# Substitutions in a nanobody against 5-aminolevulinic acid synthase

The starting design is a 119-residue nanobody (VHH) modelled against a largely helical patch of 5-aminolevulinic acid synthase from Paracoccaceae.

Target sequence: MSLRAITILSLTLLAAPALAQTATVETAKLGKSQVTLTAHSFLTPEELQTLRLVMTNKQALSVFLPGKPANFSALAVSPSEGFIRGGKPVASAAAVADLPDVDTARLNALQSCDKARAKASEPCVVVLEVGPAKKK

Starting nanobody: QVQLAETGGGLVQPGGARTLSCAASESISSFNIMGWYRQAPGKPRELVAEISSDGSTKYGDSLKGRFTISRDNAANTVNLQMNNLAPEDTALYYCNALRISGLLLDDYWGQGTQVTVSS

Structure prediction before any mutation:
């Protein structure tokens, strides 16, 4: 990457281009709901496995974010804290359900998460959203 | 602490049938999802079937409708009926159970039972 080359400093990194800029967005239909995962790079393998299960299993989704299919839900976490660490739930992670639109769900999740996170932790981001599936 | 024990494996001729059972050390109603996975040598583990606590089911794409998962609350088992078995179904079959509590997912696995379909 760098042309400075002096070292084999094994060039560690530099801004990996597009990957460093955005998270991958994954969408799935699950019954009458559409589930959207924003797979941020800070999410651990355990956290990603959990979210991907929730995207593909109605029972898992109903326990994780219990809400009506017509309504909107969201999960927000601090990148510094996540929602599972050491096999235990992270208290700042905020799941909200049954809101009238996606913007309200996102805002409520972010506000709850930002209020609960440690002051030194990074500001919260939304990692999972649920809303009605588009009719075919 | 949670123990899952698979039974019913063994040698079977092509075209045959076999039922696998998974017994749990806790009530099977305490898990949100139970299922069967399989792993053939040199291949990744793949979903065979799962059944959720509401009775809904999901099957792996490669099974062509030959397998059926069911719950037997009286025996406290989750069963996999396999029909029209072929050599491609030879694998180690694992029982899996998932418990979801808030934002946590606890994942439990049995030791597996071998099904071998002779060619």
């Amino acid at each position: 990457m760098s042309l400075r080359a002096i070292t084999i400093l094994s060039l560690t990194l530099l801004a990996a281009p597009a990957l460093a800029q955005t998270a991958t967005v994954e969408t799935a239909k699950l019954g009458k709901s559409q589930v959207t995962l924003t797979a941020h790079s800070f999410l651990t393998p355990e956290e990603l496995q959990t979210l991907r299960l929730v995207m593909t299993n109605k029972q898992a989704l109903s326990v994780f974010l219990p809400g009506k299919p017509a309504n909107f839900s969201a999960l927000a976490v601090s990148p510094s804290e996540g929602f599972i660490r050491g096999g235990k739930p992270v208290a700042s992670a905020a799941a909200v359900a049954d809101l009238p639109d996606v913007d309200t769900a996102r805002l409520n999740a972010l506000q709850s998460c930002d209020k609960a996170r440690a002051k030194a932790s990074e500001p919260c981001v939304v990692v999972l959203e649920v809303g009605p599936a588009k009719k075919k | 602490q949670v123990q899952l024990a698979e039974t019913g494996g063994g040698l079977v001729q092509p075209g045959g049938a076999r039922t696998l059972s998974c017994a749990a050390s806790e009530s099977i109603s305490s898990f949100n999802i139970m299922g069967w996975y399989r792993q053939a040598p040199g291949k990744p583990r793949e979903l065979v079937a799962e059944i959720s606590s509401d009775g809904s089911t999901k099957y792996g794409d490669s099974l062509k409708g030959r397998f059926t998962i069911s719950r037997d609350n009286a025996a406290n088992t989750v069963n996999l009926q396999m029909n029209n078995l072929a050599p491609e179904d030879t694998a180690l079959y694992y029982c899996n159970a998932l418990r979801i509590s808030g934002l946590l997912l606890d994942d439990y696995w049995g030791q597996g039972t071998q099904v071998t379909v002779s060619s």

Numbering runs sequentially along each chain, with no antibody scheme. CDR3 supplies most of the hydrophobic contact: L98 rests on target L53, I100 on target A60 and V63, L103 on target F64, L75 and F83, L104 on target K88 and P89, and L105 on target T50 and L53. In CDR1, I33 meets target L53 and N57. CDR2 forms a polar edge, where E50 hydrogen-bonds to target N57, S53 hydrogen-bonds to target Q59, and S52 lies against that same glutamine.

All structures and effects here come from computing and comparing predictions, with nothing measured. Each design is judged against the parent, meaning the best design so far.

## L103V

Binder L103 sits among target F64, L75 and F83. The valine variant is predicted to bind less tightly than the parent. It has no reliable pose, but valine is shorter and may fall short of this hydrophobic cluster.

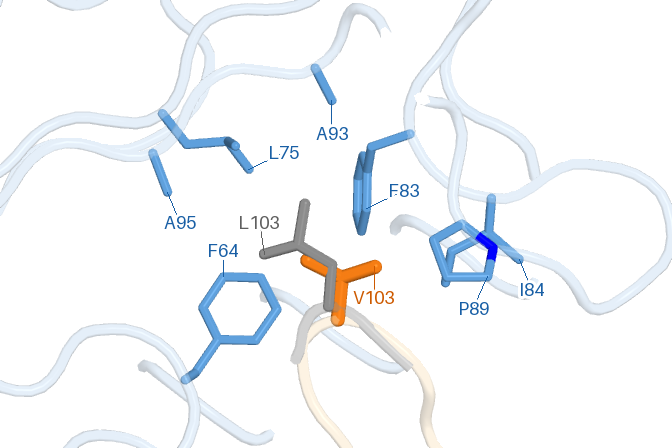
L103V near target F64, L75 and F83, with the old side chain gray, the new one orange and target residues blue. Here and below, any dashes link polar atoms that lie close in one sampled model; the text counts only contacts that most of the models share.

## L105E/D107P

Binder L105 covers target T50 and L53, while D107 has no stable contact. The pair makes for a worse predicted binder. Its placement is uncertain, and either a charge beside target L53 or a proline constraining CDR3 could be responsible.

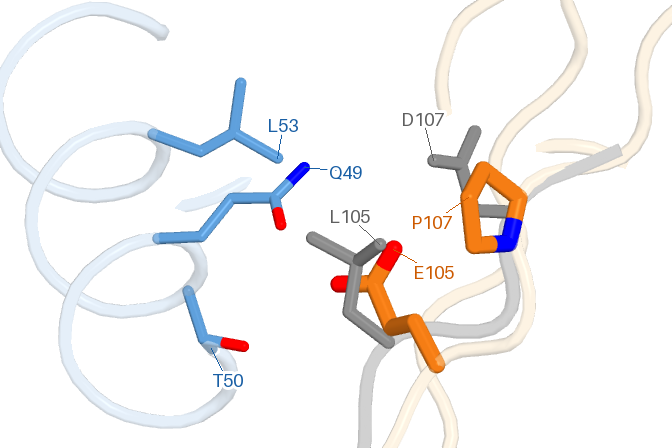
L105E/D107P overlaid on the parent's pose, beside target Q49, T50 and L53.

## L98I

Binder L98 leans on target L53. With isoleucine, predicted binding improves, and L98I is carried forward. The new residue touches the same leucine, so the contacts don't explain the gain.

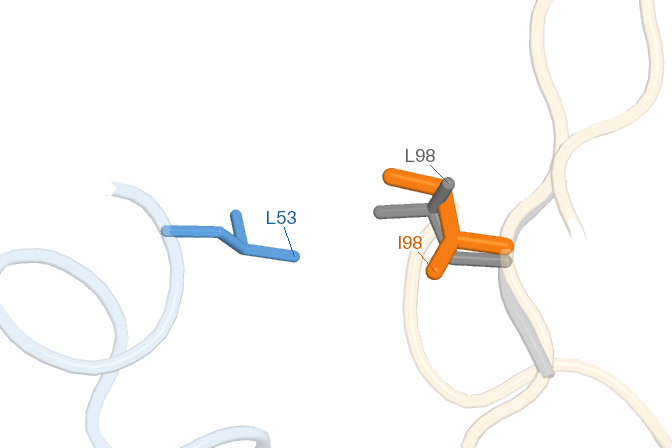
L98I next to target L53.

## K58M/L103D

Binder K58 grazes target T56, and L103 contacts target F64, L75 and F83. This variant is expected to bind far less tightly than the parent. No dependable pose emerges. The cost of burying aspartate among hydrophobic side chains is the likely cause, though K58M may contribute.

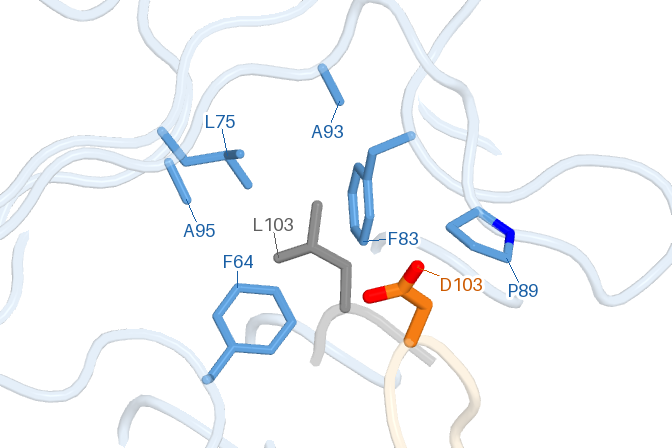
L103D overlaid on the parent's pose, near target F64, L75 and F83.

## I98F/L103E

Binder I98 touches target L53, and L103 occupies the cluster around target F64. Together these substitutions make for a much worse computed binder, with no settled placement. Glutamate probably suits the nonpolar cluster poorly, and phenylalanine may also crowd target L53.

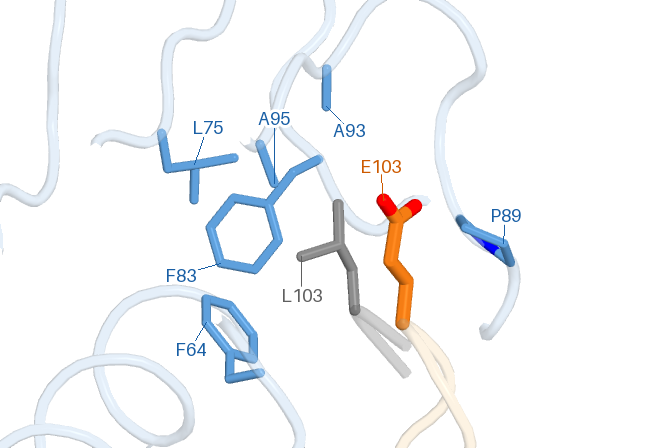
L103E superimposed on the parent's pose, with target F64, L75 and F83.

## S53Y/D54T

In this parent, binder S53 only brushes target Q59, while D54 lies against it. Predicted binding suffers badly. The new contacts can't be trusted, but the tyrosine may be too bulky for this edge, or the aspartate may be missed.

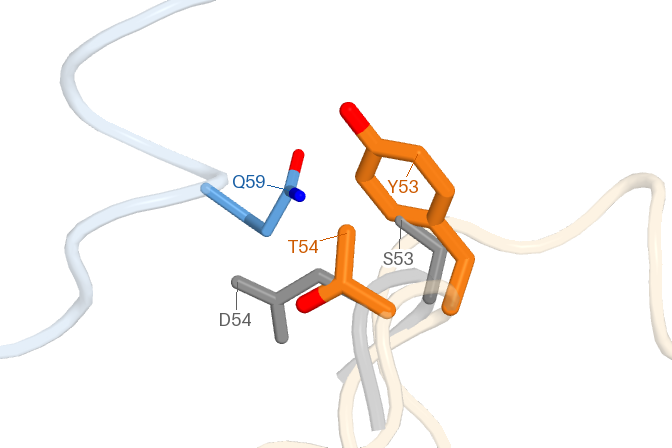
S53Y/D54T laid onto the parent's pose beside target Q59.

## K58R/L103F/L105Y

Binder K58 skims target T56, L103 meets the target's F64 cluster, and L105 covers target T50 and L53. The variant is modelled as binding less tightly than the parent and lacks a convincing pose. Aromatic rings may fit poorly where the leucines sit, although the three effects can't be separated.

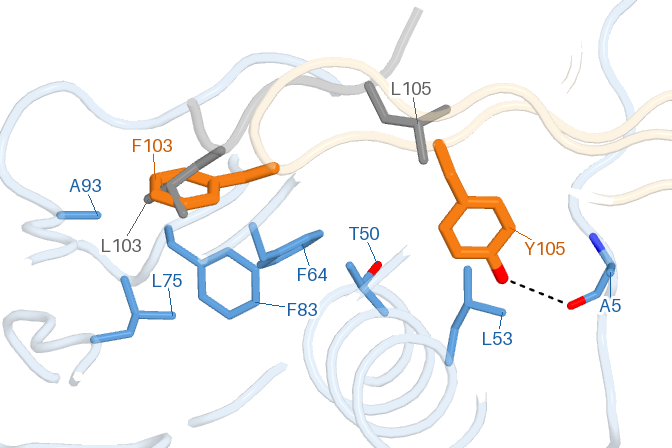
L103F and L105Y with target residues including T50, L53, F64 and L75.

## G102A

Binder G102 makes slight contact with target V63 and F64. Alanine makes for a worse predicted binder, whose position is unresolved. Perhaps even a methyl group is hard to accommodate, or the loop needs a backbone conformation that favors glycine.

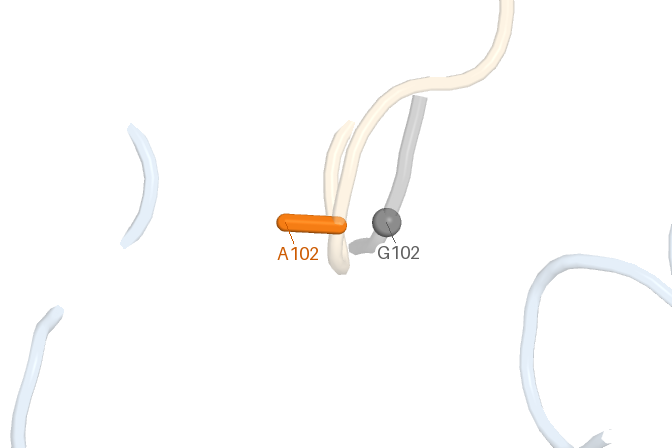
G102A, with no target residue close enough to be drawn.

## I33S/S52Y/G102I

Binder I33 contacts target L53 and N57, S52 hydrogen-bonds to target N57 and touches Q59, and G102 grazes target V63 and F64. Computed binding drops sharply, leaving no credible pose. Replacing the glycine is already unfavorable alone, and shrinking I33 or enlarging S52 could add to the cost.

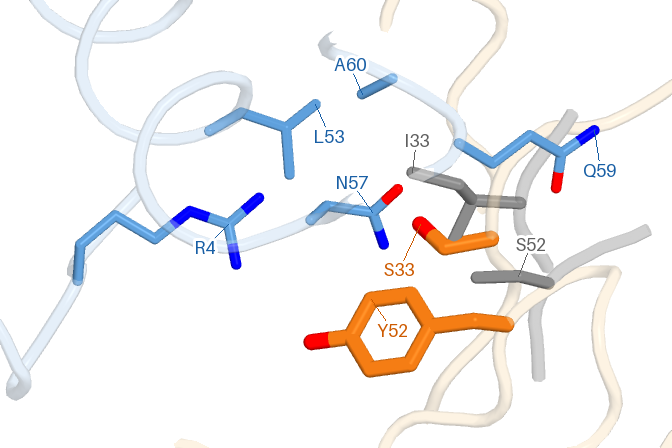
S52Y and I33S near target L53, N57, Q59 and A60.

## L103W/L105N

Binder L103 lies against target F64, L75 and F83, and L105 against target T50 and L53. This design is predicted to hold the target less tightly than the parent. Its contacts are uncertain, but tryptophan may be oversized, while asparagine gives up hydrophobic surface.

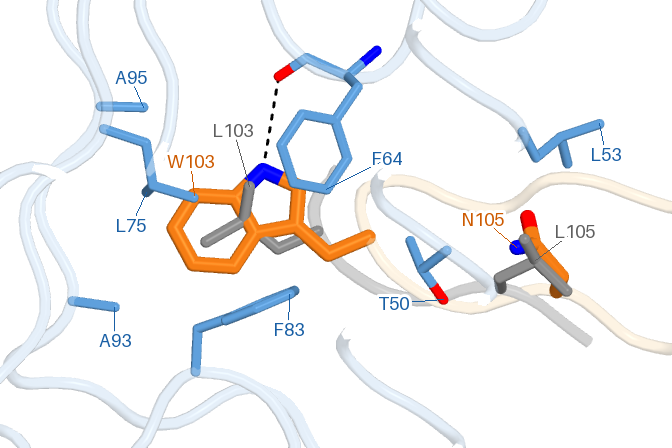
L103W/L105N among target T50, L53, F64, L75 and F83.

## G102M/L103F/L104F

Binder G102 brushes target V63 and F64, L103 sits in the adjoining cluster, and L104 rests on target K88 and P89. The result is a worse modelled binder with no clear placement. Three larger neighbors plausibly distort the loop, though losing glycine might be enough.

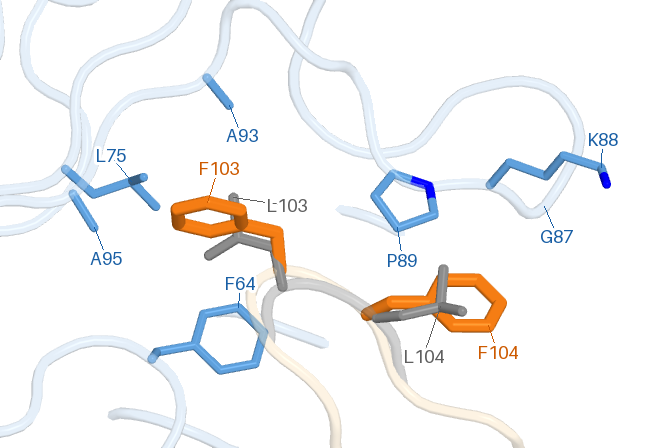
L103F and L104F near target F64, L75, K88 and P89.

## S52A/S53D

Binder S52 hydrogen-bonds to target N57 and contacts Q59, which binder S53 only just reaches. Predicted binding improves greatly, and both substitutions join L98I in the parent.

A52 now has little contact with target N57, while D53 takes over the hydrogen bond and lies against target Q59. Elsewhere, binder N32 gains contact with target N57 and A60, and I100 with target L53. Binder I33 loses target N57, and L103 loses target F83. A carboxylate is a good acceptor for an asparagine amide, so D53 may anchor a shifted fit for which alanine makes room. Neither substitution is tested alone.

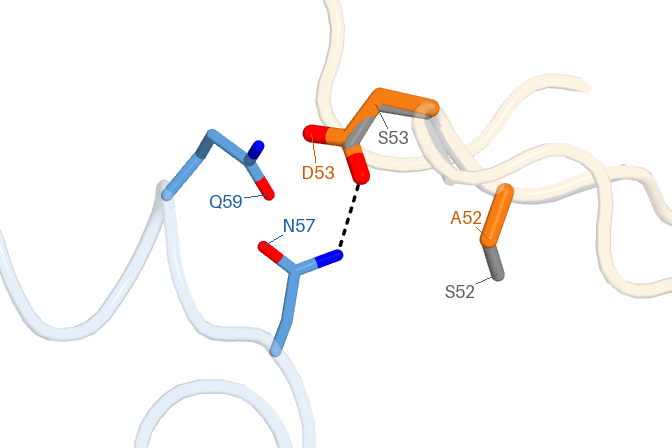
S52A/S53D with target N57 and Q59, the old binder laid onto the new pose.

## S56T/I98K/S101R

Binder S56 has no consistent contact, I98 touches target L53, and S101 grazes target V63. The variant is predicted to bind more tightly than the parent, and all three substitutions are kept.

K98 now lies against target Q49, while T56 still has no steady partner and R101 only skims target V63. Lysine's long, polar-tipped chain may suit the glutamine, but the gain can't be assigned to one substitution.

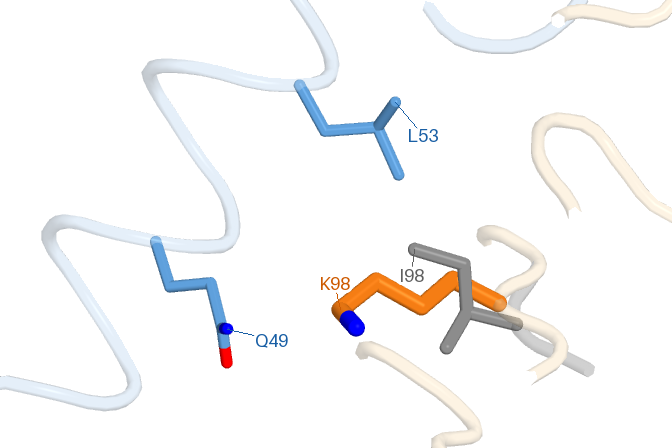
I98K beside target Q49 and L53.

## G102F

Binder G102 lightly touches target V63 and F64. Phenylalanine makes for a far worse predicted binder. The ring reaches target A95, binder K98 picks up target L53, and L103 picks up target L75, but I100 loses target V63. As with alanine, a side chain here probably disturbs the loop, and added contacts do not compensate.

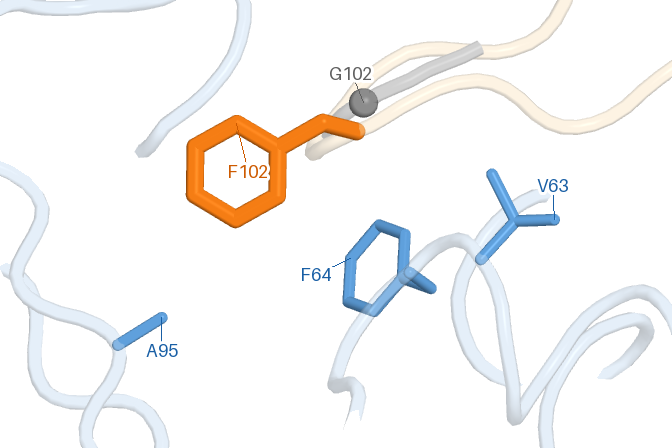
G102F with target V63, F64 and A95.

## I100F/R101Y/L103N

Binder I100 now nestles among target L53, V54, A60, V63 and F64, with R101 brushing target V63 and L103 on target F64. Modelled binding suffers heavily, and no trustworthy pose remains. Phenylalanine may overfill the isoleucine's pocket, and asparagine is a poor hydrophobic partner for target F64.

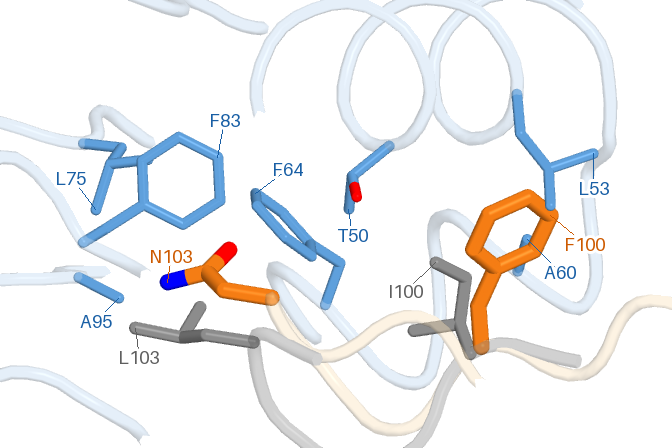
I100F and L103N overlaid on the parent's pose, near target L53, A60 and F64.

## I100W/L103V/D107E

Binder I100 fills that same pocket, L103 touches target F64, and D107 just reaches target Q49. This variant is expected to bind much less tightly than the parent and can't be placed reliably. L103V is unfavorable alone in the starting design, and tryptophan likely adds crowding.

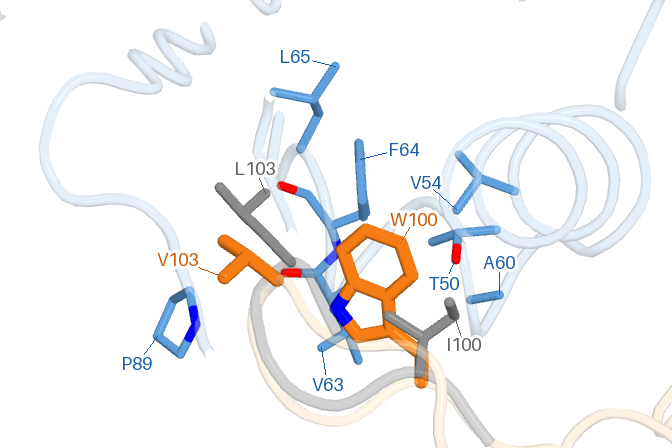
I100W and L103V superimposed on the parent's pose, near target V54, A60, V63 and F64.

## I33F/L105H

Binder I33 rests on target L53, and L105 on target Q49 and T50. The pair makes for a far worse computed binder, with its pose unresolved. Both swap an aliphatic side chain for a ring, which may sit poorly against this helix.

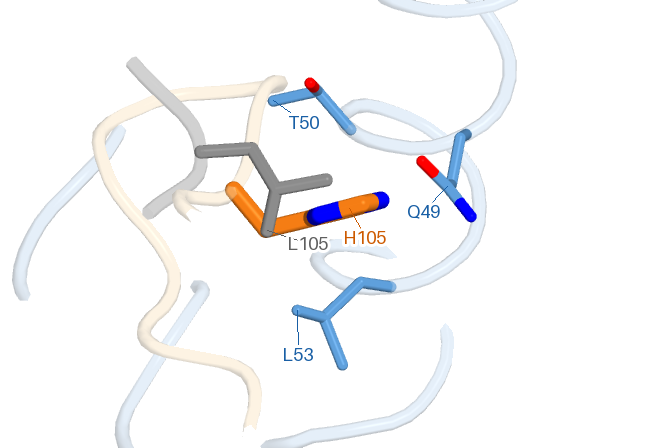
L105H laid onto the parent's pose beside target Q49, T50 and L53.

## The resulting design and what the target wants

The best design is S52A/S53D/S56T/L98K/S101R, which has a confidently modelled interface and is predicted to bind far better than the start.

Final nanobody: QVQLAETGGGLVQPGGARTLSCAASESISSFNIMGWYRQAPGKPRELVAEIADDGTTKYGDSLKGRFTISRDNAANTVNLQMNNLAPEDTALYYCNAKRIRGLLLDDYWGQGTQVTVSS

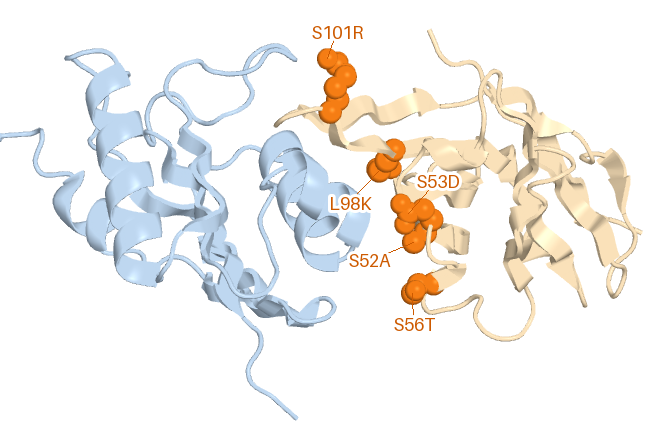
The final complex, with the target pale blue, the binder pale orange and side chains that differ from the start as orange spheres.

The predictions favor an aliphatic core on the binder. I100 sits among target L53, V54, A60, V63 and F64. Around it, I33 meets target L53, L103 meets target F64, L104 meets target I84, K88 and P89, and L105 meets target Q49 and T50.

At the rim they favor polar partners. Binder D53, introduced with the small A52, hydrogen-bonds to target N57, as does the backbone of binder N32. Binder K98, introduced with T56 and R101, lies against target Q49.

They also favor keeping binder G102 and L103, the two positions where single substitutions lower predicted binding. Charged, polar or aromatic replacements in the aliphatic core look best avoided too, although that evidence comes from designs with several substitutions at once.